Engineer: The target is glutathione S-transferase from Rhodobacterales.

Target sequence: MYRLYGRVASRAFRVLWAMEEMGLNYEQVPVRPHAPELASLSPSGKIPVLDVDGTALTDSTAIMTYLADHHGRLTYPAGTLDRGRQDGWTERLNDEFDSVLWTAARHKMMLPEDRRVPDVIPALQWEFGQNLARLAADFRGPFLMGDDLTIPDILLGHCLGWAVVMGWPIESDTLKAYSKALRSRPAYKAAAAQE

Starting minibinder sequence: SDKDKEEENLWAVTGLKRHLKSNIDEFALNSPESALPDAKEKLKKMEEILEDPEYSDAVKKIVKEIIAILKKAIKIAEEEIKKKQ

Modelled complex:
């Protein structure tokens, strides 16, 4: 039994979308970070948290990796060269996209006001633009690994949507088309419809 | 194309609405001094979209909903700042 803690307007969307792609049965508990329901499950109070028969897994990428490996979906097998290439994409996206977006959010609204550096936000936007341009140049399609949707596509798909919400343009016709194709998937739509 | 631009605009405003609906009231309650200028800046941009003929009626309908969410958050933030004074 899977129980996912996290509202859709968060990194929990990645896990919701992955579980829909896999056709898994789950219960969503659409909580905010630091909700009382998380007290015994997550020391940091962060979302998402996946409860698997009483065991709590944290971090959206780690949760997706567990589910993909366990169900044989959205991943190449561990210990293969294709998995090495897939994990290379995953780490690059976490480093160059996810962390940049999250750092901007922290300095905009999450840190105590006296710990914020507002001028860092335009610098992060510029850096995101450079990272996006390099990704677009490396992109072959239809997915990052070729013909098969894998975990890094879910991560990138969410990050592109996050950037749009931030007001950071996706200045690549290739990546716009890629994002549109991902958003057209029934599993994406089912996840996006959650609370 | 015009169809492609319309789809991207709808996606952007739908995503923004969801984000704000889920998050902005809490932001206004917990960090009102940061939330107030942020919400006002967004409000100004949304009002500019309503006046811009380049945007469709479908986009503007969602923008009007966003404006309502922003105005509520502005009121929350203003009340919280006043409580600290």
């Amino acid at each position: 039994m899977y129980r996912l803690y996290g509202r859709v307007a968060s990194r929990a969307f990645r896990v919701l979308w992955a579980m829909e792609e896999m056709g898994l049965n789950y219960e969503q508990v659409p909580v905010r970070p630091h909700a009382p329901e998380l007290a015994s499950l997550s020391p940091s109070g962060k979302i998402p948290v996946l409860d698997v028969d009483g065991t709590a897994l944290t971090d959206s990428t780690a949760i997706m990796t567990y589910l993909a490996d366990h169900h044989g979906r959205l991943t190449y097998p561990a210990g293969t060269l294709d998995r090495g290439r897939q994990d290379g994409w995953t780490e690059r996206l976490n480093d160059e996209f996810d962390s940049v977006l999250w750092t901007a959010a922290r300095h905009k609204m999450m840190l105590p006001e006296d710990r914020r550096v507002p001028d860092v936000i335009p610098a992060l936007q510029w850096e995101f633009g450079q990272n996006l341009a390099r990704l677009a140049a490396d992109f072959r399609g239809p997915f990052l690994m070729g013909d098969d949707l894998t975990i890094p596509d879910i991560l990138l798909g969410h990050c592109l949507g996050w950037a749009v919400v931030m007001g950071w343009p996706i200045e690549s016709d290739t990546l716009k088309a890629y994002s549109k194709a991902l958003r057209s998937r029934p599993a994406y739509k089912a996840a996006a419809a959650q609370e | 194309s015009d169809k492609d631009k319309e789809e991207e605009n709808l996606w952007a405003v739908t995503g923004l609405k969801r984000h704000l609906k889920s998050n902005i009231d809490e932001f206004a309650l917990n960090s009102p001094e940061s939330a107030l200028p942020d919400a006002k800046e967004k409000l100004k941009k949304m009002e500019e979209i309503l006046e811009d003929p380049e945007y469709s009626d479908a986009v503007k309908k969602i923008v009007k909903e966003i404006i309502a969410i922003l105005k509520k958050a502005i009121k929350i933030a203003e009340e919280e700042i006043k409580k600290k004074q």

Analyst: All structures and outcomes here are computed predictions, not laboratory measurements.

Engineer: The first variant is S34→A, in the binder's second helix. The serine hydrogen-bonds to target E113 and R116, and its backbone also bonds to E113. What happens?

Analyst: The prediction is essentially unchanged, so the starting design remains the reference. Alanine only grazes target K108 and R116, which suggests that the serine's hydrogen bonds contribute little.

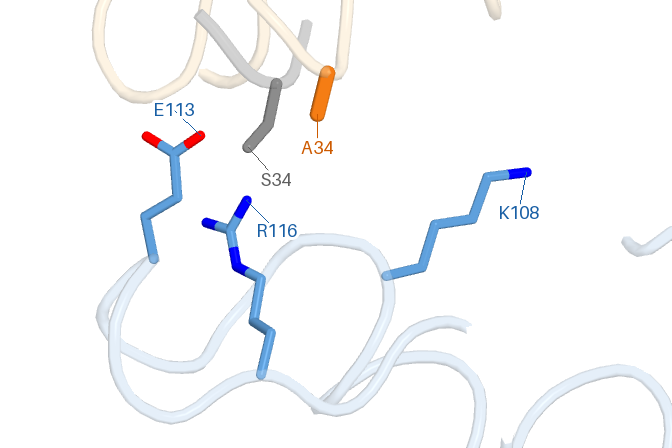
S34→A with target K108, E113 and R116, showing the old side chain in gray, the new one in orange and target residues in blue. Only one of the repeated predictions is pictured each time, with dashes for its possible hydrogen bonds; a bond that most other predictions lack is treated as absent in the text.

Engineer: Next door, binder E33 sits close to another negative charge, target E113. How does E33→V fare?

Analyst: It comes out about level and is not kept. Valine removes the like-charge pairing and hardly reaches E113, so that repulsion is probably minor.

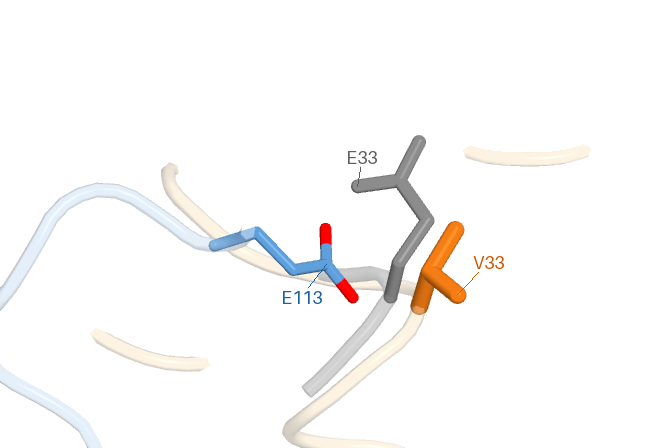
E33→V beside target E113.

Engineer: And E33→S, replacing that same glutamate near target E113 with something small and polar?

Analyst: Again there is no appreciable predicted change, and the reference stands. Serine also makes only marginal contact with E113. Acidic, hydrophobic and polar side chains seem to serve about equally here.

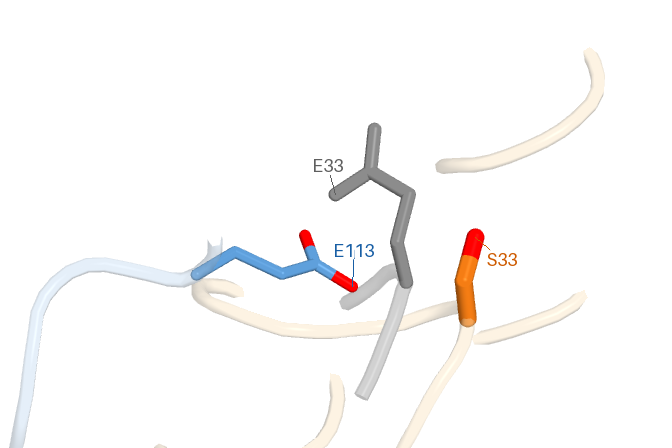
E33→S beside target E113.

Engineer: Back at binder S34, with its hydrogen bonds to target E113 and R116, what does S34→I do?

Analyst: It is computed to be unfavorable, so serine stays. Isoleucine rests against R116 without those bonds. Since alanine gives them up at no evident cost, the likelier problem is fitting a bulky, branched hydrophobic group among charged neighbors.

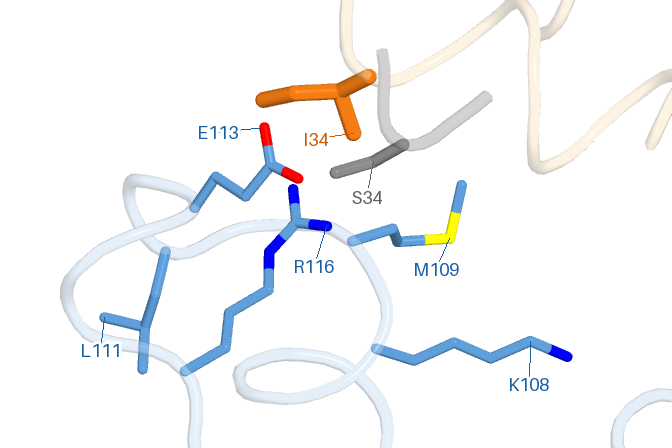
S34→I among target K108, M109, L111, E113 and R116.

Engineer: In the first helix, binder E26 lies against target R32 and forms a salt bridge with it. What about E26→Y?

Analyst: That is a predicted gain, and the variant becomes the reference. Tyrosine still lies against R32, and an aromatic ring may suit arginine's flat, charged end. Elsewhere, binder N23 gains a hydrogen bond to R32, binder F27 reaches target M110, and binder D38 meets target M109, while binder S34 loses a bond to target E113. Those shifts may share in the effect.

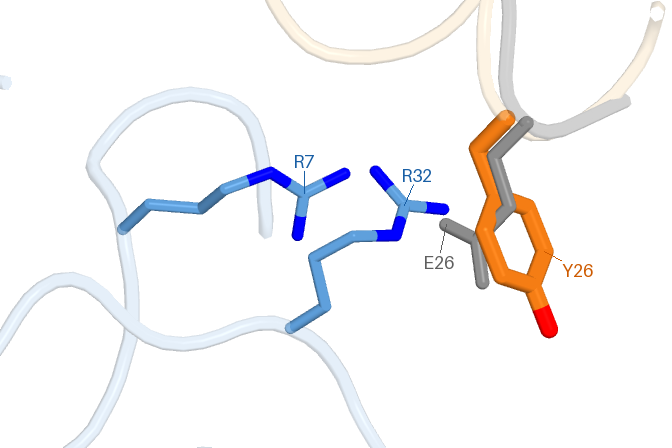
E26→Y with target R7 and R32.

Engineer: Binder F27, also in the first helix, now nestles against target M109 and M110. What comes of F27→Q?

Analyst: A predicted loss, so phenylalanine is retained. Glutamine touches M109 but not M110, and the bond from binder N23 to target R32 disappears. A polar amide probably covers these greasy methionines less well than a ring does.

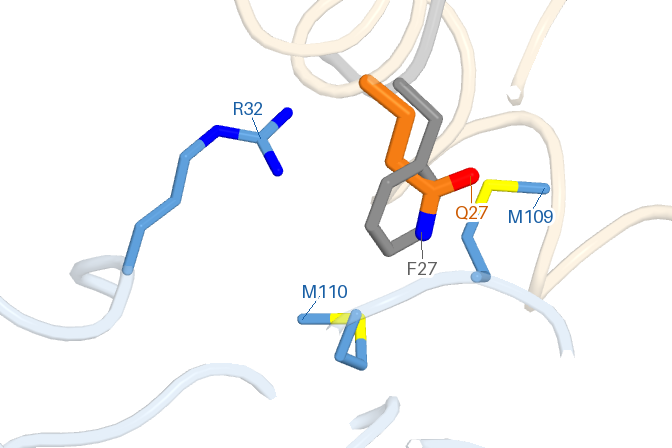
F27→Q with target R32, M109 and M110.

Engineer: Binder S31 is in a loop and has no consistent contact with the target. How does S31→Y turn out?

Analyst: It is computed to be favorable and joins Y26 in the reference. The tyrosine reaches target M110, plausibly extending the hydrophobic cover that F27 provides. Binder S34 now rests on target M109 and bonds to its backbone, while binder N23 trades its bond to target R32 for one to the backbone of target A9.

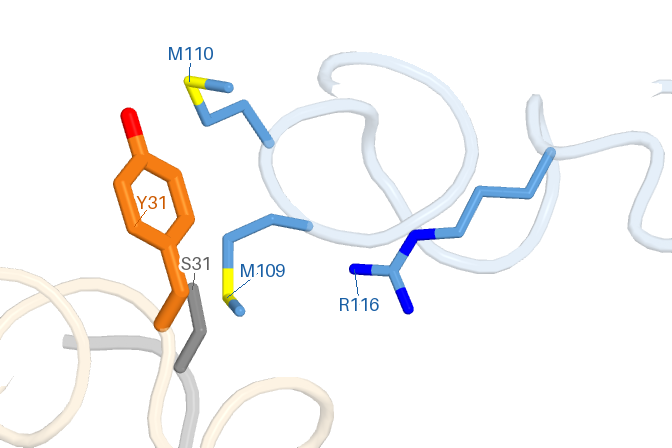
S31→Y with target M109, M110 and R116.

Engineer: In the second helix, binder D38 makes a salt bridge with target K108 and leans on M109. What is the effect of D38→A?

Analyst: The predicted loss is large, and the edit is dropped. Alanine has no salt bridge and only brushes M109. Binder N23 also loses its bond to target A9, and binder Y31 leaves target M110. The aspartate may therefore help position the binder beyond its immediate neighbors.

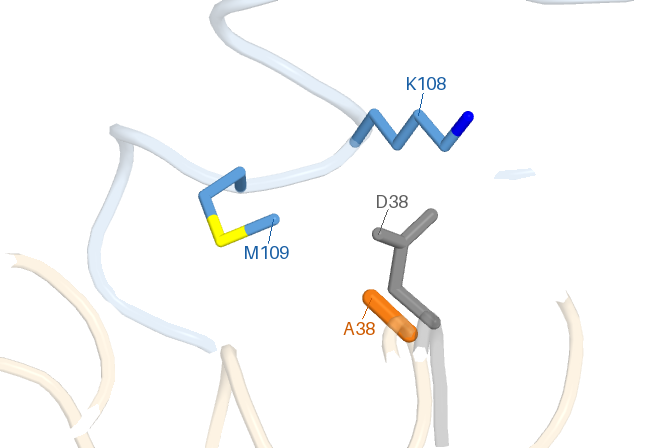
D38→A beside target K108 and M109.

Engineer: Binder S22, in the first helix, hydrogen-bonds to target R7 and, through its own backbone, to R32. What does S22→D bring?

Analyst: It brings a predicted gain, so the reference now carries D22, Y26 and Y31. Aspartate keeps the backbone bond to R32, fits against target R7 and A9, forms a salt bridge with R7 and bonds to the A9 backbone. A short carboxylate seems well matched to this spot. Elsewhere, binder W11 gains contact with target G161, and binder R18 bonds to the backbone of target Q194, though it also comes near the like charge of R7.

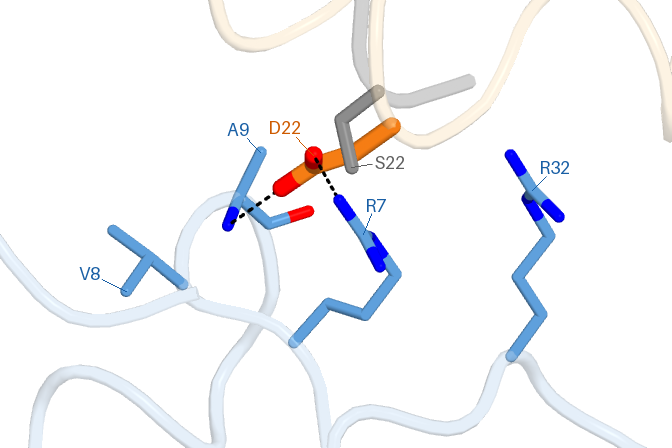
S22→D among target R7, V8, A9 and R32.

Engineer: Its neighbor, binder N23, bonds to the backbone of target A9. What about N23→E?

Analyst: That is computed to be strongly unfavorable, and asparagine stays. Glutamate does form salt bridges with target R7 and R32, but the A9 bond is gone, and binder W11 slips off target L160 and G161. Perhaps the longer acid competes with D22 for R7 and shifts the helix. New salt bridges do not guarantee a better interface.

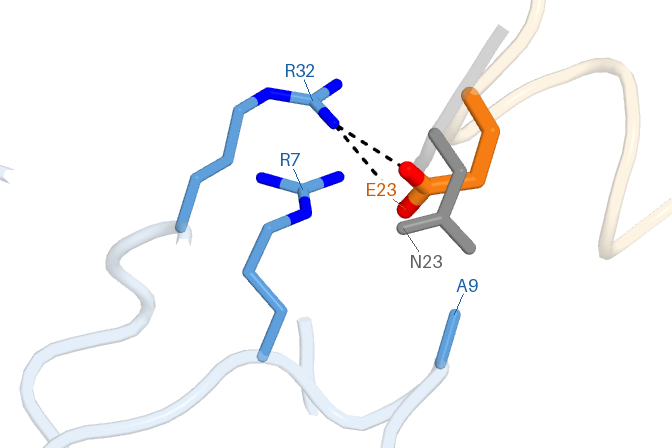
N23→E with target R7, A9 and R32.

Engineer: D22→K reverses the charge of the binder residue that engages target R7, A9 and R32. How does it fare?

Analyst: It gives a large predicted loss and is set aside. The binder cannot be placed reliably, so there are no new contacts to interpret. Repulsion between lysine and the target's arginines is a reasonable guess, consistent with aspartate doing better than serine.

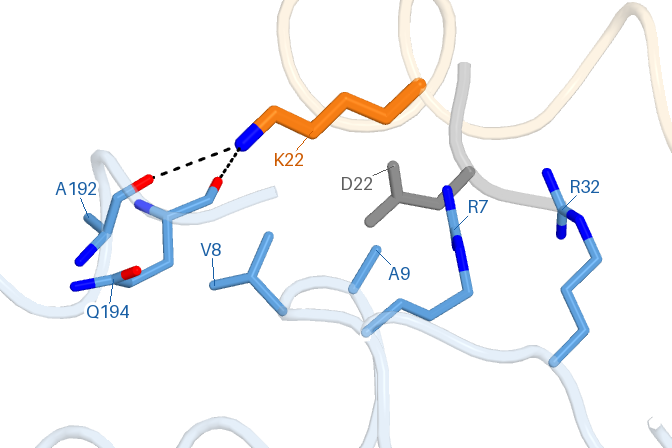
D22→K with target R7, V8, A9, R32, A192 and Q194.

Engineer: Binder Y26 rests against target R32. What happens when Y26→E restores the original residue in the present reference?

Analyst: The reversal is computed to be very unfavorable, so tyrosine remains. Glutamate touches R32 and regains its salt bridge, but binder D22 loses its own with target R7, and binder N23 switches from the target A9 backbone to R7. The tyrosine may matter partly because it lets these neighbors hold their arrangement.

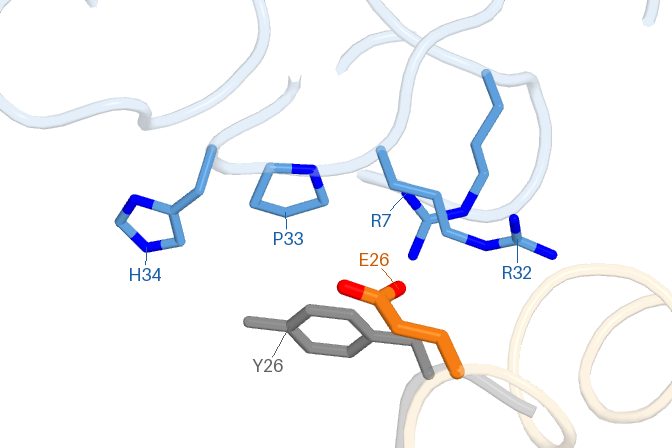
Y26→E with target R7, R32, P33 and H34.

Engineer: Binder P53 lies in a loop with no lasting target contact. Does P53→E change anything?

Analyst: The outcome is roughly neutral, and the edit is not carried forward. Glutamate finds no steady partner either. Binder W11 loses touch with target L160 and G161, a distant shift that the contacts do not explain.

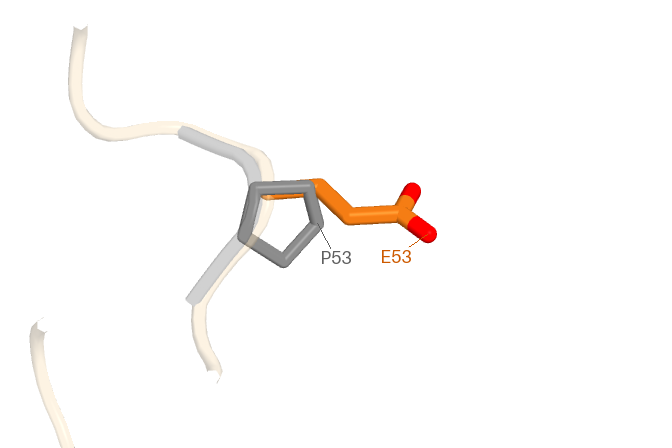
P53→E, with no target residue near enough to be drawn.

Engineer: Binder W11 itself, in the first helix, lies across target L160, G161, V164 and R183. What about W11→Y?

Analyst: The two are predicted to be about equal, so tryptophan stays. The smaller ring keeps V164 and R183 while giving up L160 and G161. As in the previous variant, those latter contacts appear dispensable, so they are unlikely to explain the N23→E result by themselves.

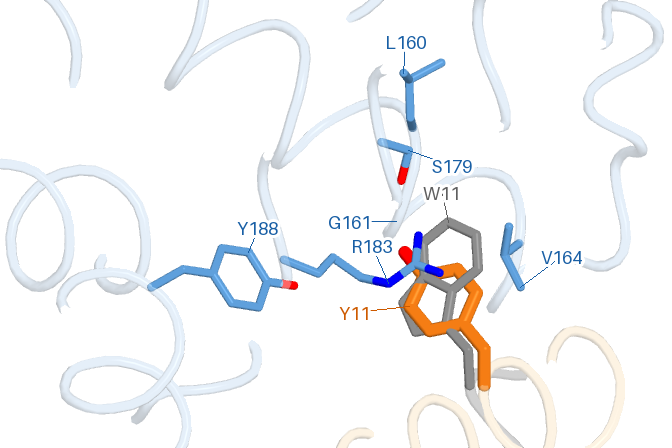
W11→Y among target L160, G161, V164, S179, R183 and Y188.

Engineer: Returning to binder F27, on target M109 and M110, how does F27→R do?

Analyst: A large loss is predicted, leaving the reference as it is. Arginine holds only M109. Hydrogen bonds to the target backbone also vanish, from binder R18 to E195 and from binder D22 to A9. Together with the glutamine result, this suggests that the methionines prefer a nonpolar partner and tolerate a positive charge especially poorly.

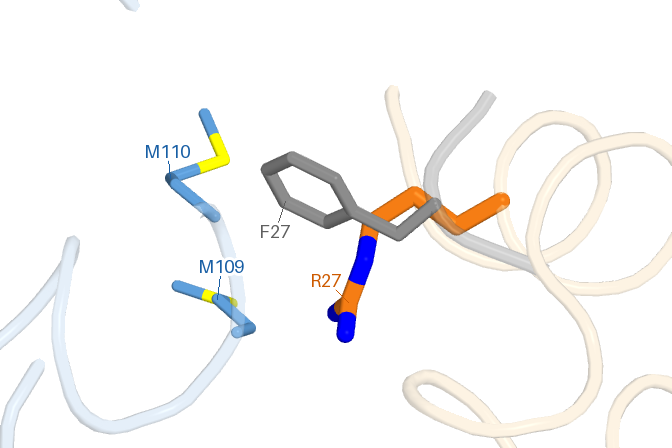
F27→R beside target M109 and M110.

Engineer: Binder Y31 now sits on those same methionines. What if Y31→F removes its hydroxyl?

Analyst: The prediction hardly moves, and tyrosine is kept. Phenylalanine covers both M109 and M110 too, so the ring probably supplies the advantage over serine.

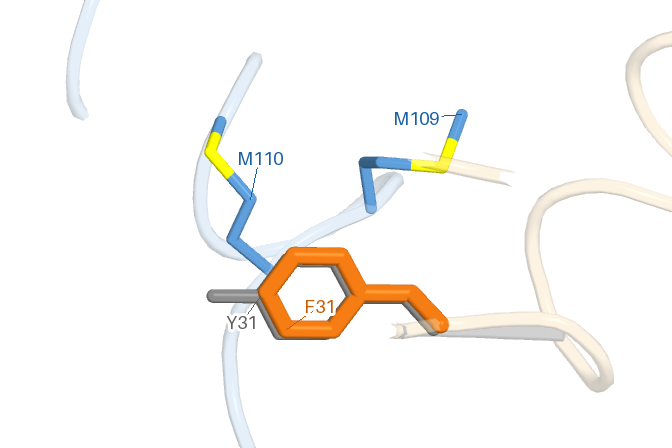
Y31→F beside target M109 and M110.

Engineer: Near the start of the first helix, binder E7 forms a salt bridge with target K180. What follows from E7→Q?

Analyst: It is computed to be strongly unfavorable and is not adopted. Glutamine scarcely reaches K180, and binder W11 loses target L160. Because glutamine is nearly the same size as glutamate, the missing charge is the likely cause.

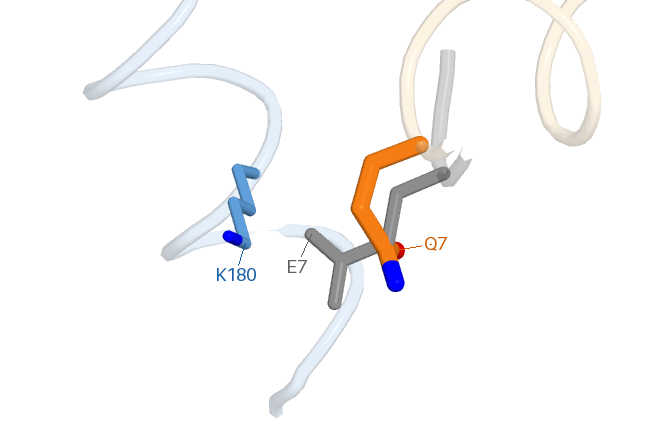
E7→Q beside target K180.

Engineer: Which design is best overall?

Analyst: The one carrying S22→D + E26→Y + S31→Y. It shows a large predicted gain over the start, with a confidently modelled interface.

Final sequence: SDKDKEEENLWAVTGLKRHLKDNIDYFALNYPESALPDAKEKLKKMEEILEDPEYSDAVKKIVKEIIAILKKAIKIAEEEIKKKQ

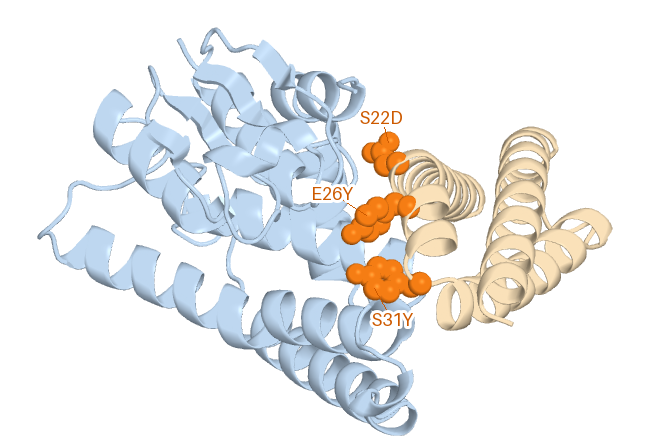
The final complex, with the target in pale blue, the binder in pale orange and the side chains from S22→D + E26→Y + S31→Y as orange spheres.

Engineer: So what does this target want from a binder?

Analyst: Around target R7, A9 and R32, the predictions favor a short acid at binder position 22, asparagine at 23 and tyrosine at 26. Over target M109 and M110, they favor aromatic rings: phenylalanine at 27, and tyrosine or phenylalanine at 31. They also favor keeping binder E7 and D38 as acidic partners for target K180 and K108, respectively.

Binder position 11 accepts tryptophan or tyrosine, 34 does best with a small residue, and 33 and 53 are indifferent to the edits tried. Binder D4, E8, R18 and H19 also contact the target, but no variant tests their importance.

The predictions argue against lysine at 22, polar or charged replacements at 27, a bulky branched residue at 34, and removing the charge at 7 or 38. They also disfavor glutamate at 23 or 26, even though it forms salt bridges there: beside the target's arginines, the placement of an acid appears to matter as much as its charge.